# Side-chain choices in a minibinder for a helix-turn-helix protein

The target is a helix-turn-helix protein from Alphaproteobacteria.

Target sequence: MIRSEHCRAARALLGWTQQELADQADLGLITVRNFEAGKTTPHKGTLRLLRETFERHGITFITEGGVGVMLTDTHASQP

Starting binder sequence: SFLNSKYYIMFMMQELPNGNYRISLYYPGGSVEGEVKSPKAADLLFAAGTAALISPEAGRRALARLAADDEEATEEDIEEARKELEKLIELLSQ

Co-folded model of the target and the binder:
């Protein structure tokens, strides 16, 4: 399961605001804000939407050995 | 799979035995790392450090925005993260 730390790091790596993440994941801004602040534990469906949204943009989450995010180049050489 | 990609960036945050937090950045040309004492500073640095790979200014902007959004971040947490971010930026510029 992704954690609030994963979400903040992935969003920063993509250069997104919380509003942009909310729009991309089809979630409310408050849902994203409260999750990232550690104030709520979203249900599995919300966590899946967040994870899938990030994964579509080249993010891989690392949950063993610590907390990690990886961005792979999804651009070949040209769009 | 992502393991076959020619280009990747990986950030890791690890709690150390002494209670500090290590932030490690891996990229095709090498790696850099930083260390902070506060868990909140670690969270801020981990997220802002990912943006610093884009540019030093992106990293600084990300830190400022993340800190402003975080009601629990103290001035000390923010300053600890900022100092370490600047060190990472300097290392990346070499």
């Amino acid at each position: 399961m992704i954690r609030s730390e994963h979400c903040r790091a992935a969003r920063a790596l993509l250069g997104w605001t919380q509003q942009e993440l909310a729009d991309q994941a089809d979630l409310g801004l408050i849902t994203v804000r409260n999750f990232e602040a550690g104030k709520t534990t979203p249900h599995k469906g919300t966590l899946r939407l967040l994870r899938e949204t990030f994964e579509r943009h080249g993010i891989t989450f690392i949950t063993e050995g610590g907390v990690g995010v990886m961005l792979t180049d999804t651009h070949a050489s040209q769009p | 799979s992502f393991l076959n990609s020619k280009y990747y960036i990986m950030f890791m945050m690890q709690e150390l035995p002494n209670g500090n937090y290590r932030i490690s950045l891996y990229y095709p040309g090498g790696s850099v790392e930083g260390e902070v004492k506060s868990p909140k500073a670690a969270d801020l640095l981990f997220a802002a450090g990912t943006a610093a790979l884009i540019s030093p200014e992106a990293g600084r902007r990300a830190l400022a925005r993340l800190a402003a959004d975080d009601e629990e971040a103290t001035e000390e947490d923010i300053e600890e993260a900022r100092k370490e971010l600047e060190k990472l930026i300097e290392l990346l510029s070499q």

All structures and changes in binding described here are computed predictions, not measurements.

## Round 1: E71D

Q: What happens when E71D shortens an acidic side chain in a binder loop?

A: The modelled interface is essentially unchanged. Glu71 only grazes the target's Lys39, and Asp71 has no lasting contact with the target, so there seems little to lose here. The starting design remains the best design so far.

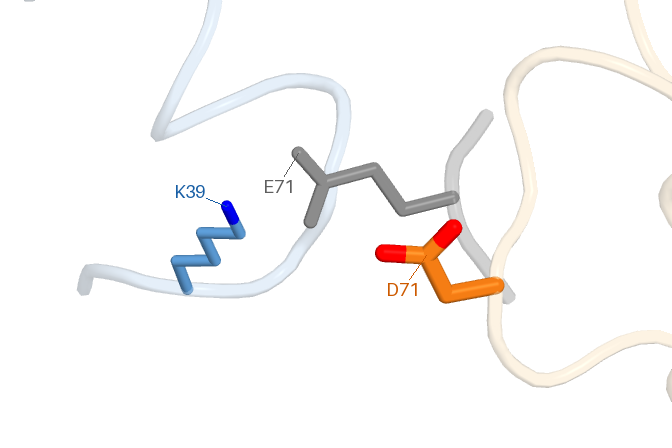
E71D near target Lys39, with the old side chain gray, the new one orange and target residues blue. Dashes in these pictures mark polar contacts in a single prediction; some don't hold up in repeat predictions, and the text doesn't count them.

## Round 2: A47L

Q: How does the larger side chain of A47L fare in the binder's first helix?

A: The modelled interface holds level. Leu47 rests against the target's Arg8, as alanine does. Nearby, binder Phe46 loses contact with target Gly68, and binder Thr50 loses its hydrogen bond to the backbone of target Ala9, at no evident net cost. Ala47 stays.

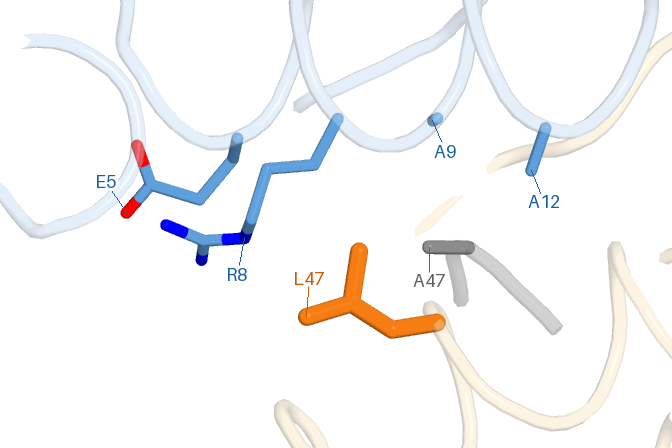
A47L with target Glu5, Arg8, Ala9 and Ala12.

## Round 3: T50K

Q: One helical turn along, what does the long, positive side chain of T50K do?

A: The modelled interface deteriorates. Thr50 hydrogen-bonds to the backbone of the target's Ala9 and lies against its Leu13; with lysine, the binder cannot be placed reliably. This largely nonpolar spot probably has trouble accommodating both the length and the charge. Threonine is kept.

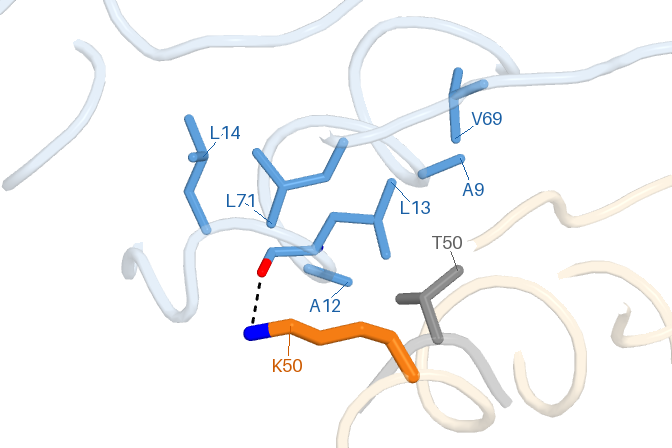
T50K among target Ala9, Ala12, Leu13, Leu14, Val69 and Leu71.

## Round 4: M10Q

Q: What if M10Q makes a side chain on the binder's first strand more polar?

A: There is no real change in the modelled interface. Glutamine, similar to methionine in length and flexibility, touches the same target residues, Ile62 and Met70. That resemblance may be enough here. The substitution is not carried forward.

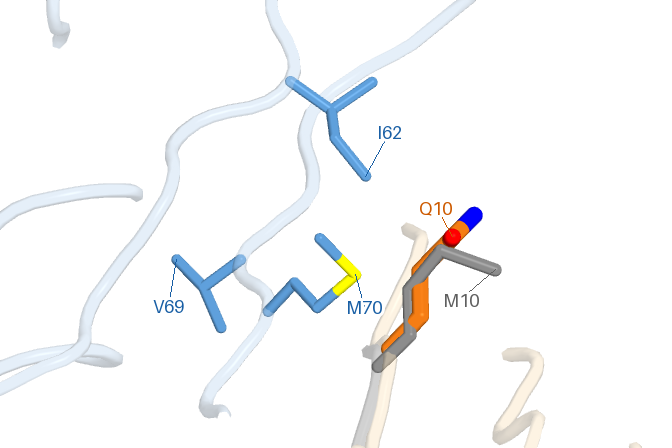
M10Q beside target Ile62, Val69 and Met70.

## Round 5: D69E

Q: D69E lengthens an acid in the binder's second helix by one carbon. Does that matter?

A: Yes, the modelled interface improves. Asp69 just brushes the target's Gln18, whereas Glu69 settles against it and forms a salt bridge with target Arg11. The extra reach probably allows this pairing, although it also brings the acid near the target's like-charged Glu36. Elsewhere, binder Ile9 gains contact with target Leu71, and binder Asp43 is no longer close to target Glu5. This becomes the best design so far.

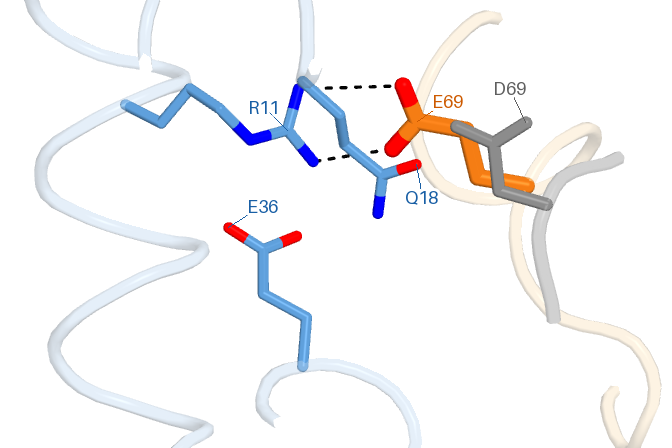
D69E with target Arg11, Gln18 and Glu36.

## Round 6: E69F

Q: What follows when E69F trades that acid for an aromatic ring?

A: The modelled interface deteriorates. No dependable arrangement of the complex emerges, so the ring's contacts are unknown. Phenylalanine cannot replace the salt bridge to the target's Arg11, which is a plausible cause. Glu69 stays.

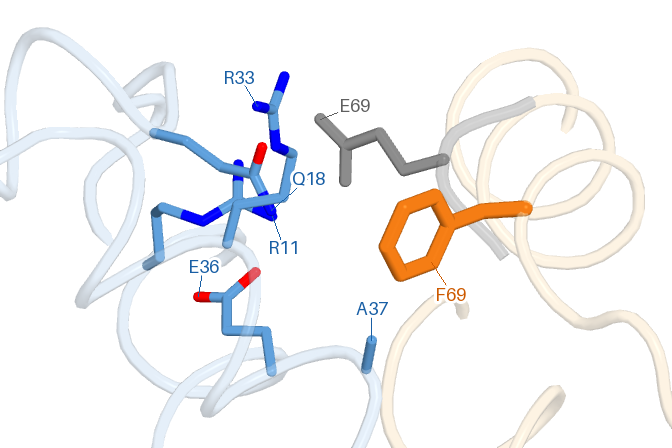
E69F with target Arg11, Gln18, Arg33, Glu36 and Ala37.

## Round 7: E69M

Q: How about E69M, which offers a flexible chain without a charge?

A: With methionine, the modelled interface deteriorates. Met69 touches the target's Ala37 in place of Arg11 and Gln18, and several contacts elsewhere rearrange. Taken with aspartate and phenylalanine, this suggests that the position needs both reach and negative charge. Glutamate is retained.

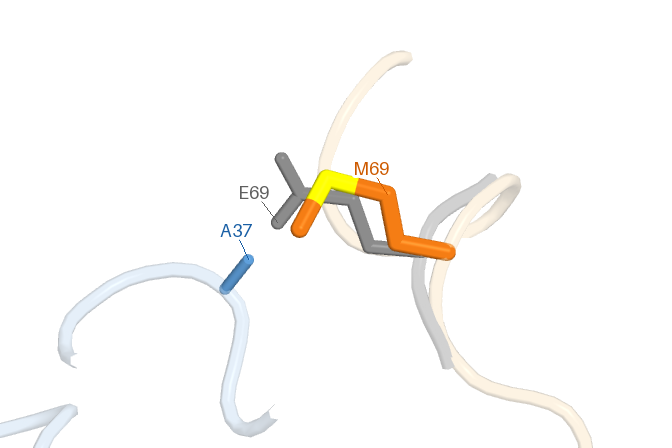
E69M near target Ala37, with the old binder laid onto the new pose.

## Round 8: D43R

Q: What is the effect of reversing a charge in the binder's first helix with D43R?

A: The modelled interface comes out about even. Asp43 forms a salt bridge with the target's Arg8, while Arg43 merely skims its Glu5. The contacts do not explain why losing this bridge costs so little. The design keeps Asp43.

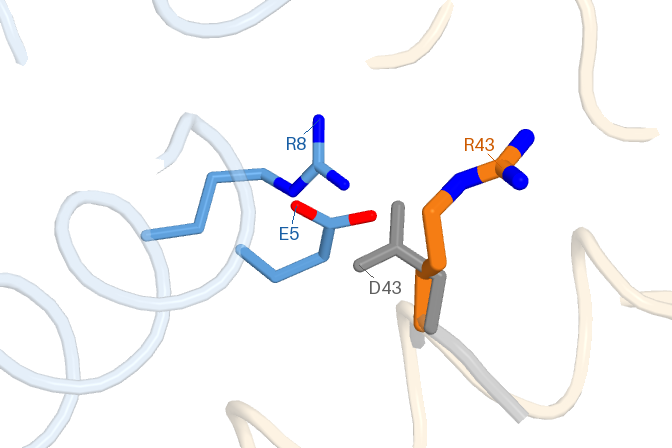
D43R beside target Glu5 and Arg8.

## Round 9: T50A

Q: What comes of trimming a first-helix threonine to a methyl group with T50A?

A: The modelled interface improves. In the best design so far, Thr50 touches the target's Leu13 but no longer shows its hydrogen bond to target Ala9. Ala50 keeps the Leu13 contact, while binder Phe46 loses one with target Glu5. A small nonpolar group may suit this spot better than an unpaired hydroxyl or a long, charged lysine. T50A is carried forward alongside D69E.

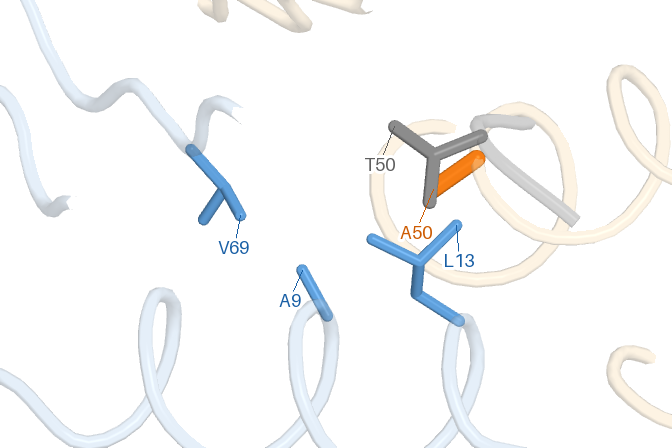
T50A with target Ala9, Leu13 and Val69.

## Round 10: L66M

Q: L66M swaps a branched side chain for an unbranched one in the binder's second helix. What results?

A: The swap makes the modelled interface deteriorate. Leu66 sits against the target's Arg8, but Met66 makes only glancing contact with Arg8, Arg11 and Ala12. Binder Ala47 also loses touch with target Ala9. Leucine's compact shape seems the closer fit, and it stays.

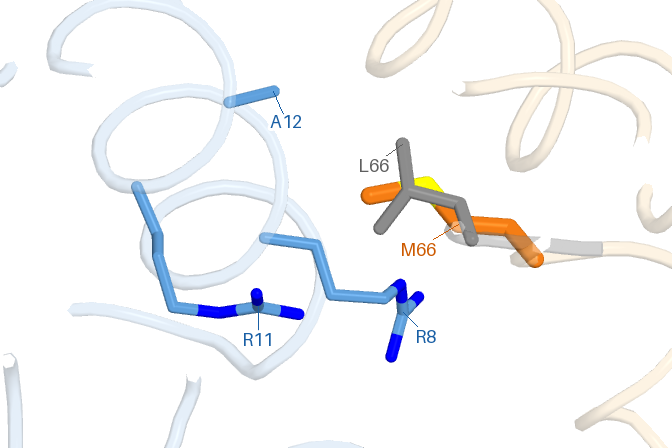
L66M facing target Arg8, Arg11 and Ala12.

## Round 11: E69F

Q: How does E69F behave now that the binder carries Ala50?

A: Once more the modelled interface deteriorates. This time the ring can be located: it lies against the target's Ala37 and Lys39, and glutamate's links to target Arg11 and Gln18 are gone. The new contacts apparently do not repay the lost salt bridge, so Glu69 remains.

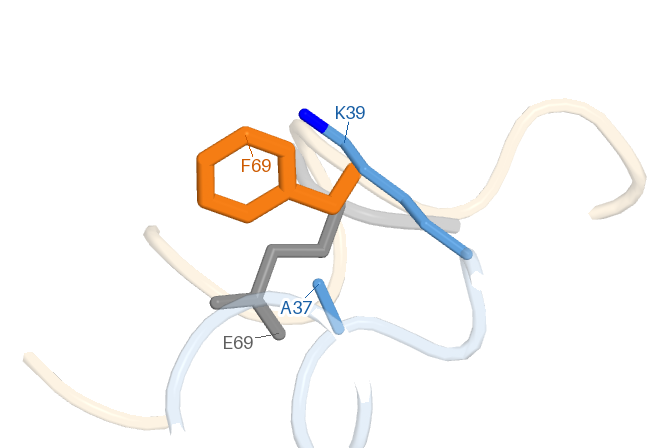
E69F near target Ala37 and Lys39, with the old binder laid onto the new pose.

## Round 12: A47L

Q: And what does A47L do in a binder carrying T50A+D69E?

A: The modelled interface deteriorates sharply. Here Ala47 nestles against the target's Ala9, whereas Leu47 meets its Arg8. Binder Phe46 loses target Gly68 and Val69, and binder Met13 loses target Glu5, as though the added bulk holds the surfaces apart. The same substitution is neutral in round 2, so the room available seems to depend on the rest of the binder. Ala47 is kept.

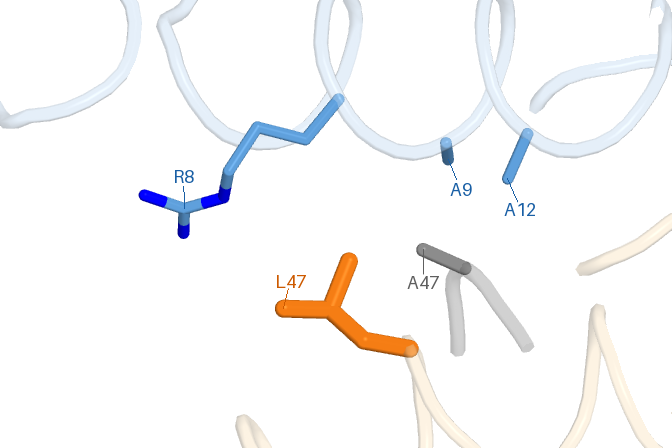
A47L with target Arg8, Ala9 and Ala12.

## Round 13: A62S

Q: What does A62S bring by adding a hydroxyl to the binder's second helix?

A: It brings a deterioration in the modelled interface. Alanine and serine both scarcely reach the target's Ala12, and binder Phe46 gains a contact with target Glu5, so the contacts offer no clear explanation. Alanine stays.

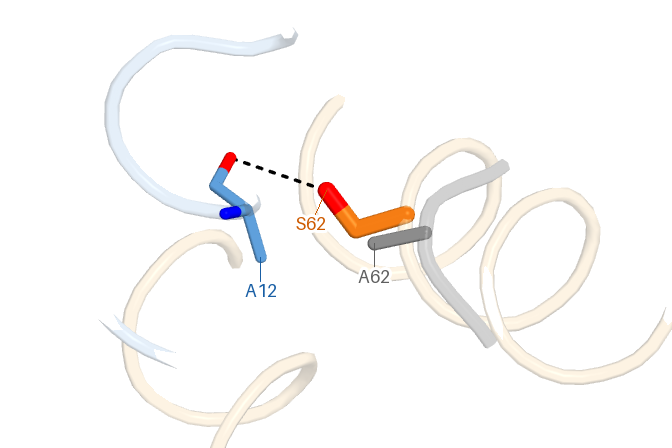
A62S near target Ala12.

## Round 14: F46D

Q: Suppose F46D replaces a ring in the binder's first helix with a short acid. What then?

A: The modelled interface deteriorates severely. Phe46 spans the target's helical Ala9 and its strand residues Val67, Gly68 and Val69. With aspartate, the binder's placement becomes uncertain. Removing a broad nonpolar surface and putting a charge against this patch are both likely to be costly. Phe46 is retained.

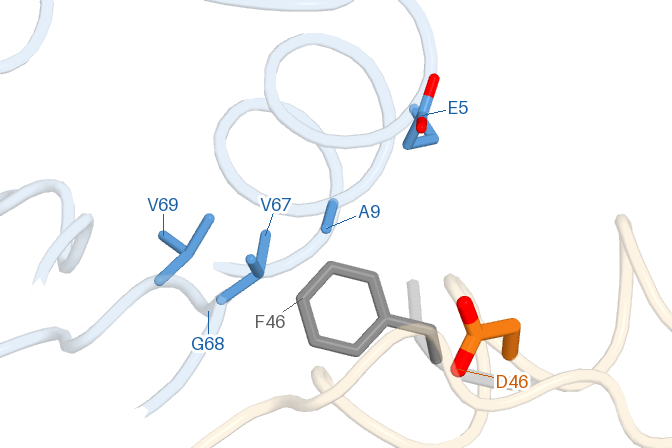
F46D among target Glu5, Ala9, Val67, Gly68 and Val69.

## Round 15: Y8F

Q: Does removing a hydroxyl from the binder's first strand with Y8F make a difference?

A: The modelled interface stays much the same. Tyr8 leans on the target's Met70, while Phe8 only brushes its Leu71. Neither the hydroxyl nor that Met70 contact appears decisive. The design keeps tyrosine.

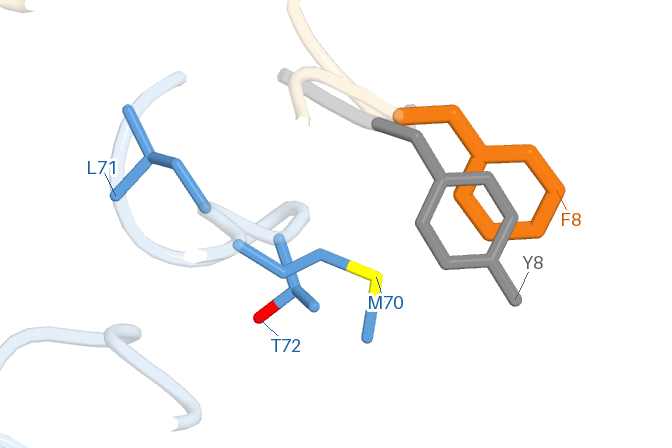
Y8F alongside target Met70, Leu71 and Thr72.

## Round 16: R65E

Q: R65E turns a positive charge negative in the binder's second helix. How does the design respond?

A: Its modelled interface deteriorates. Arg65 lies near the target's like-charged Arg11, but Glu65 forms no salt bridge there and finds no stable target partner. Binder Glu69 also loses contact with target Gln18, perhaps disturbed by a second acid one turn away. Arg65 stays.

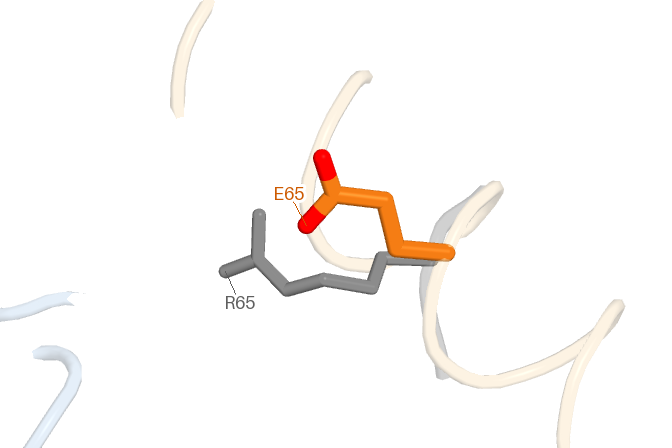
R65E with the old binder laid onto the new pose and no target residue close enough to draw.

## Round 17: F46T

Q: What happens with F46T, which puts a small, uncharged residue in the first helix?

A: The modelled interface deteriorates. Thr46 maintains none of the ring's contacts with target Ala9, Val67, Gly68 and Val69, and the binder shifts. The strand pairing slips: binder Tyr7 and Ile9 take over the backbone hydrogen bonds that Ile9 and Phe11 made to target Leu71 and Val69. Both replacements at position 46 suggest that the ring anchors the binder, and it is kept.

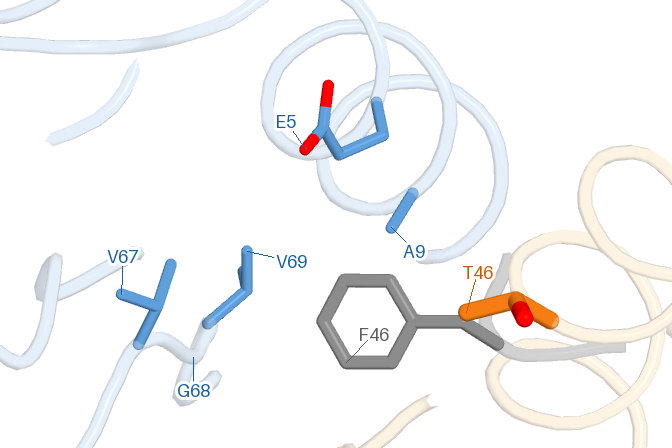
F46T with target Glu5, Ala9, Val67, Gly68 and Val69.

## Round 18: M13I

Q: How does the binder's first strand take to the branched side chain of M13I?

A: Here the modelled interface deteriorates. Met13 touches the target's Glu5 and Val67 and shares a backbone hydrogen bond with Val67. Ile13 still touches Val67 but loses the rest, and neighbouring binder Met12 parts from target Ile62, Gly66 and Val67. Isoleucine generally suits strands, yet branching close to the backbone may pry this stretch away. Met13 remains.

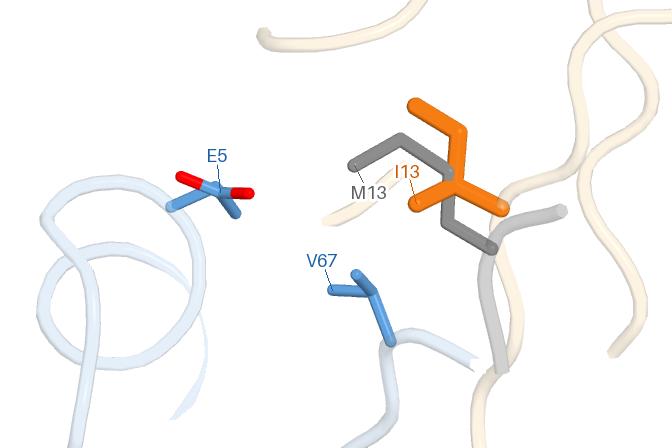
M13I beside target Glu5 and Val67.

## Round 19: F11A

Q: What does F11A do by removing a ring from the middle of that strand?

A: The modelled interface improves greatly. Phe11 lies against the target's Leu13 and Val69; Ala11 gives up that packing but keeps the backbone hydrogen bond to Val69. Meanwhile, binder Phe46 gains contact with target Glu5, and binder Ala51 with target Ala12. The ring may act as a wedge whose removal lets the first helix sit closer. F11A is carried forward.

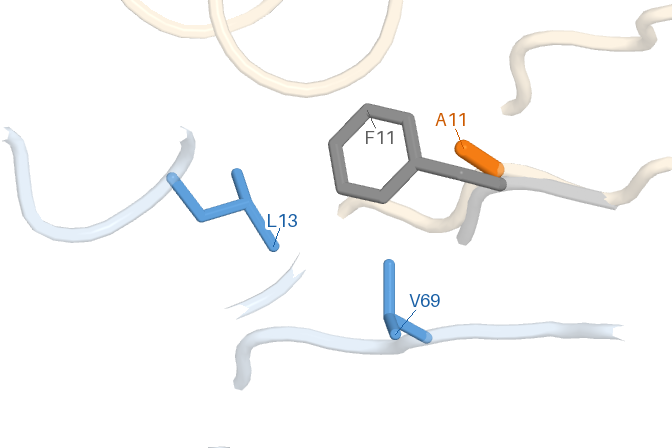
F11A with target Leu13 and Val69.

## The resulting design: F11A+T50A+D69E

The best design overall carries F11A+T50A+D69E. Its modelled interface is greatly improved over the start and is predicted with confidence.

Final binder sequence: SFLNSKYYIMAMMQELPNGNYRISLYYPGGSVEGEVKSPKAADLLFAAGAAALISPEAGRRALARLAAEDEEATEEDIEEARKELEKLIELLSQ

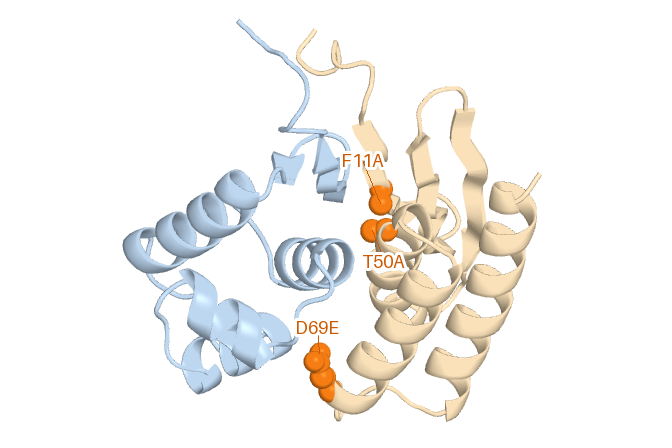
The whole final complex, with the target pale blue, the binder pale orange and the side chains of F11A+T50A+D69E as orange spheres.

## What this target wants from a binder

The predictions favor a binder strand paired with the target's strand, with backbone hydrogen bonds from binder Ile9, Ala11 and Met13 to target Leu71, Val69 and Val67, respectively. Along this binder strand, position 11 does much better with alanine than phenylalanine, and position 13 prefers methionine to isoleucine. Positions 8 and 10 tolerate the similarly sized replacements tried.

In the binder's first helix, they favor one large ring with small neighbours: Phe46 bridges the target's helix and strand, while Ala47 and Ala50 fit against target Ala9 and Leu13. In the second helix, they favor Leu66 against target Arg8, and Glu69 with the reach and charge to pair with target Arg11. The salt bridge from binder Asp43 appears less important.

The changes they disfavor in the binder are small polar residues at 46, added bulk at 47 once Ala50 and Glu69 are present, lysine at 50, serine at 62, glutamate at 65, methionine at 66 and nonpolar residues at 69.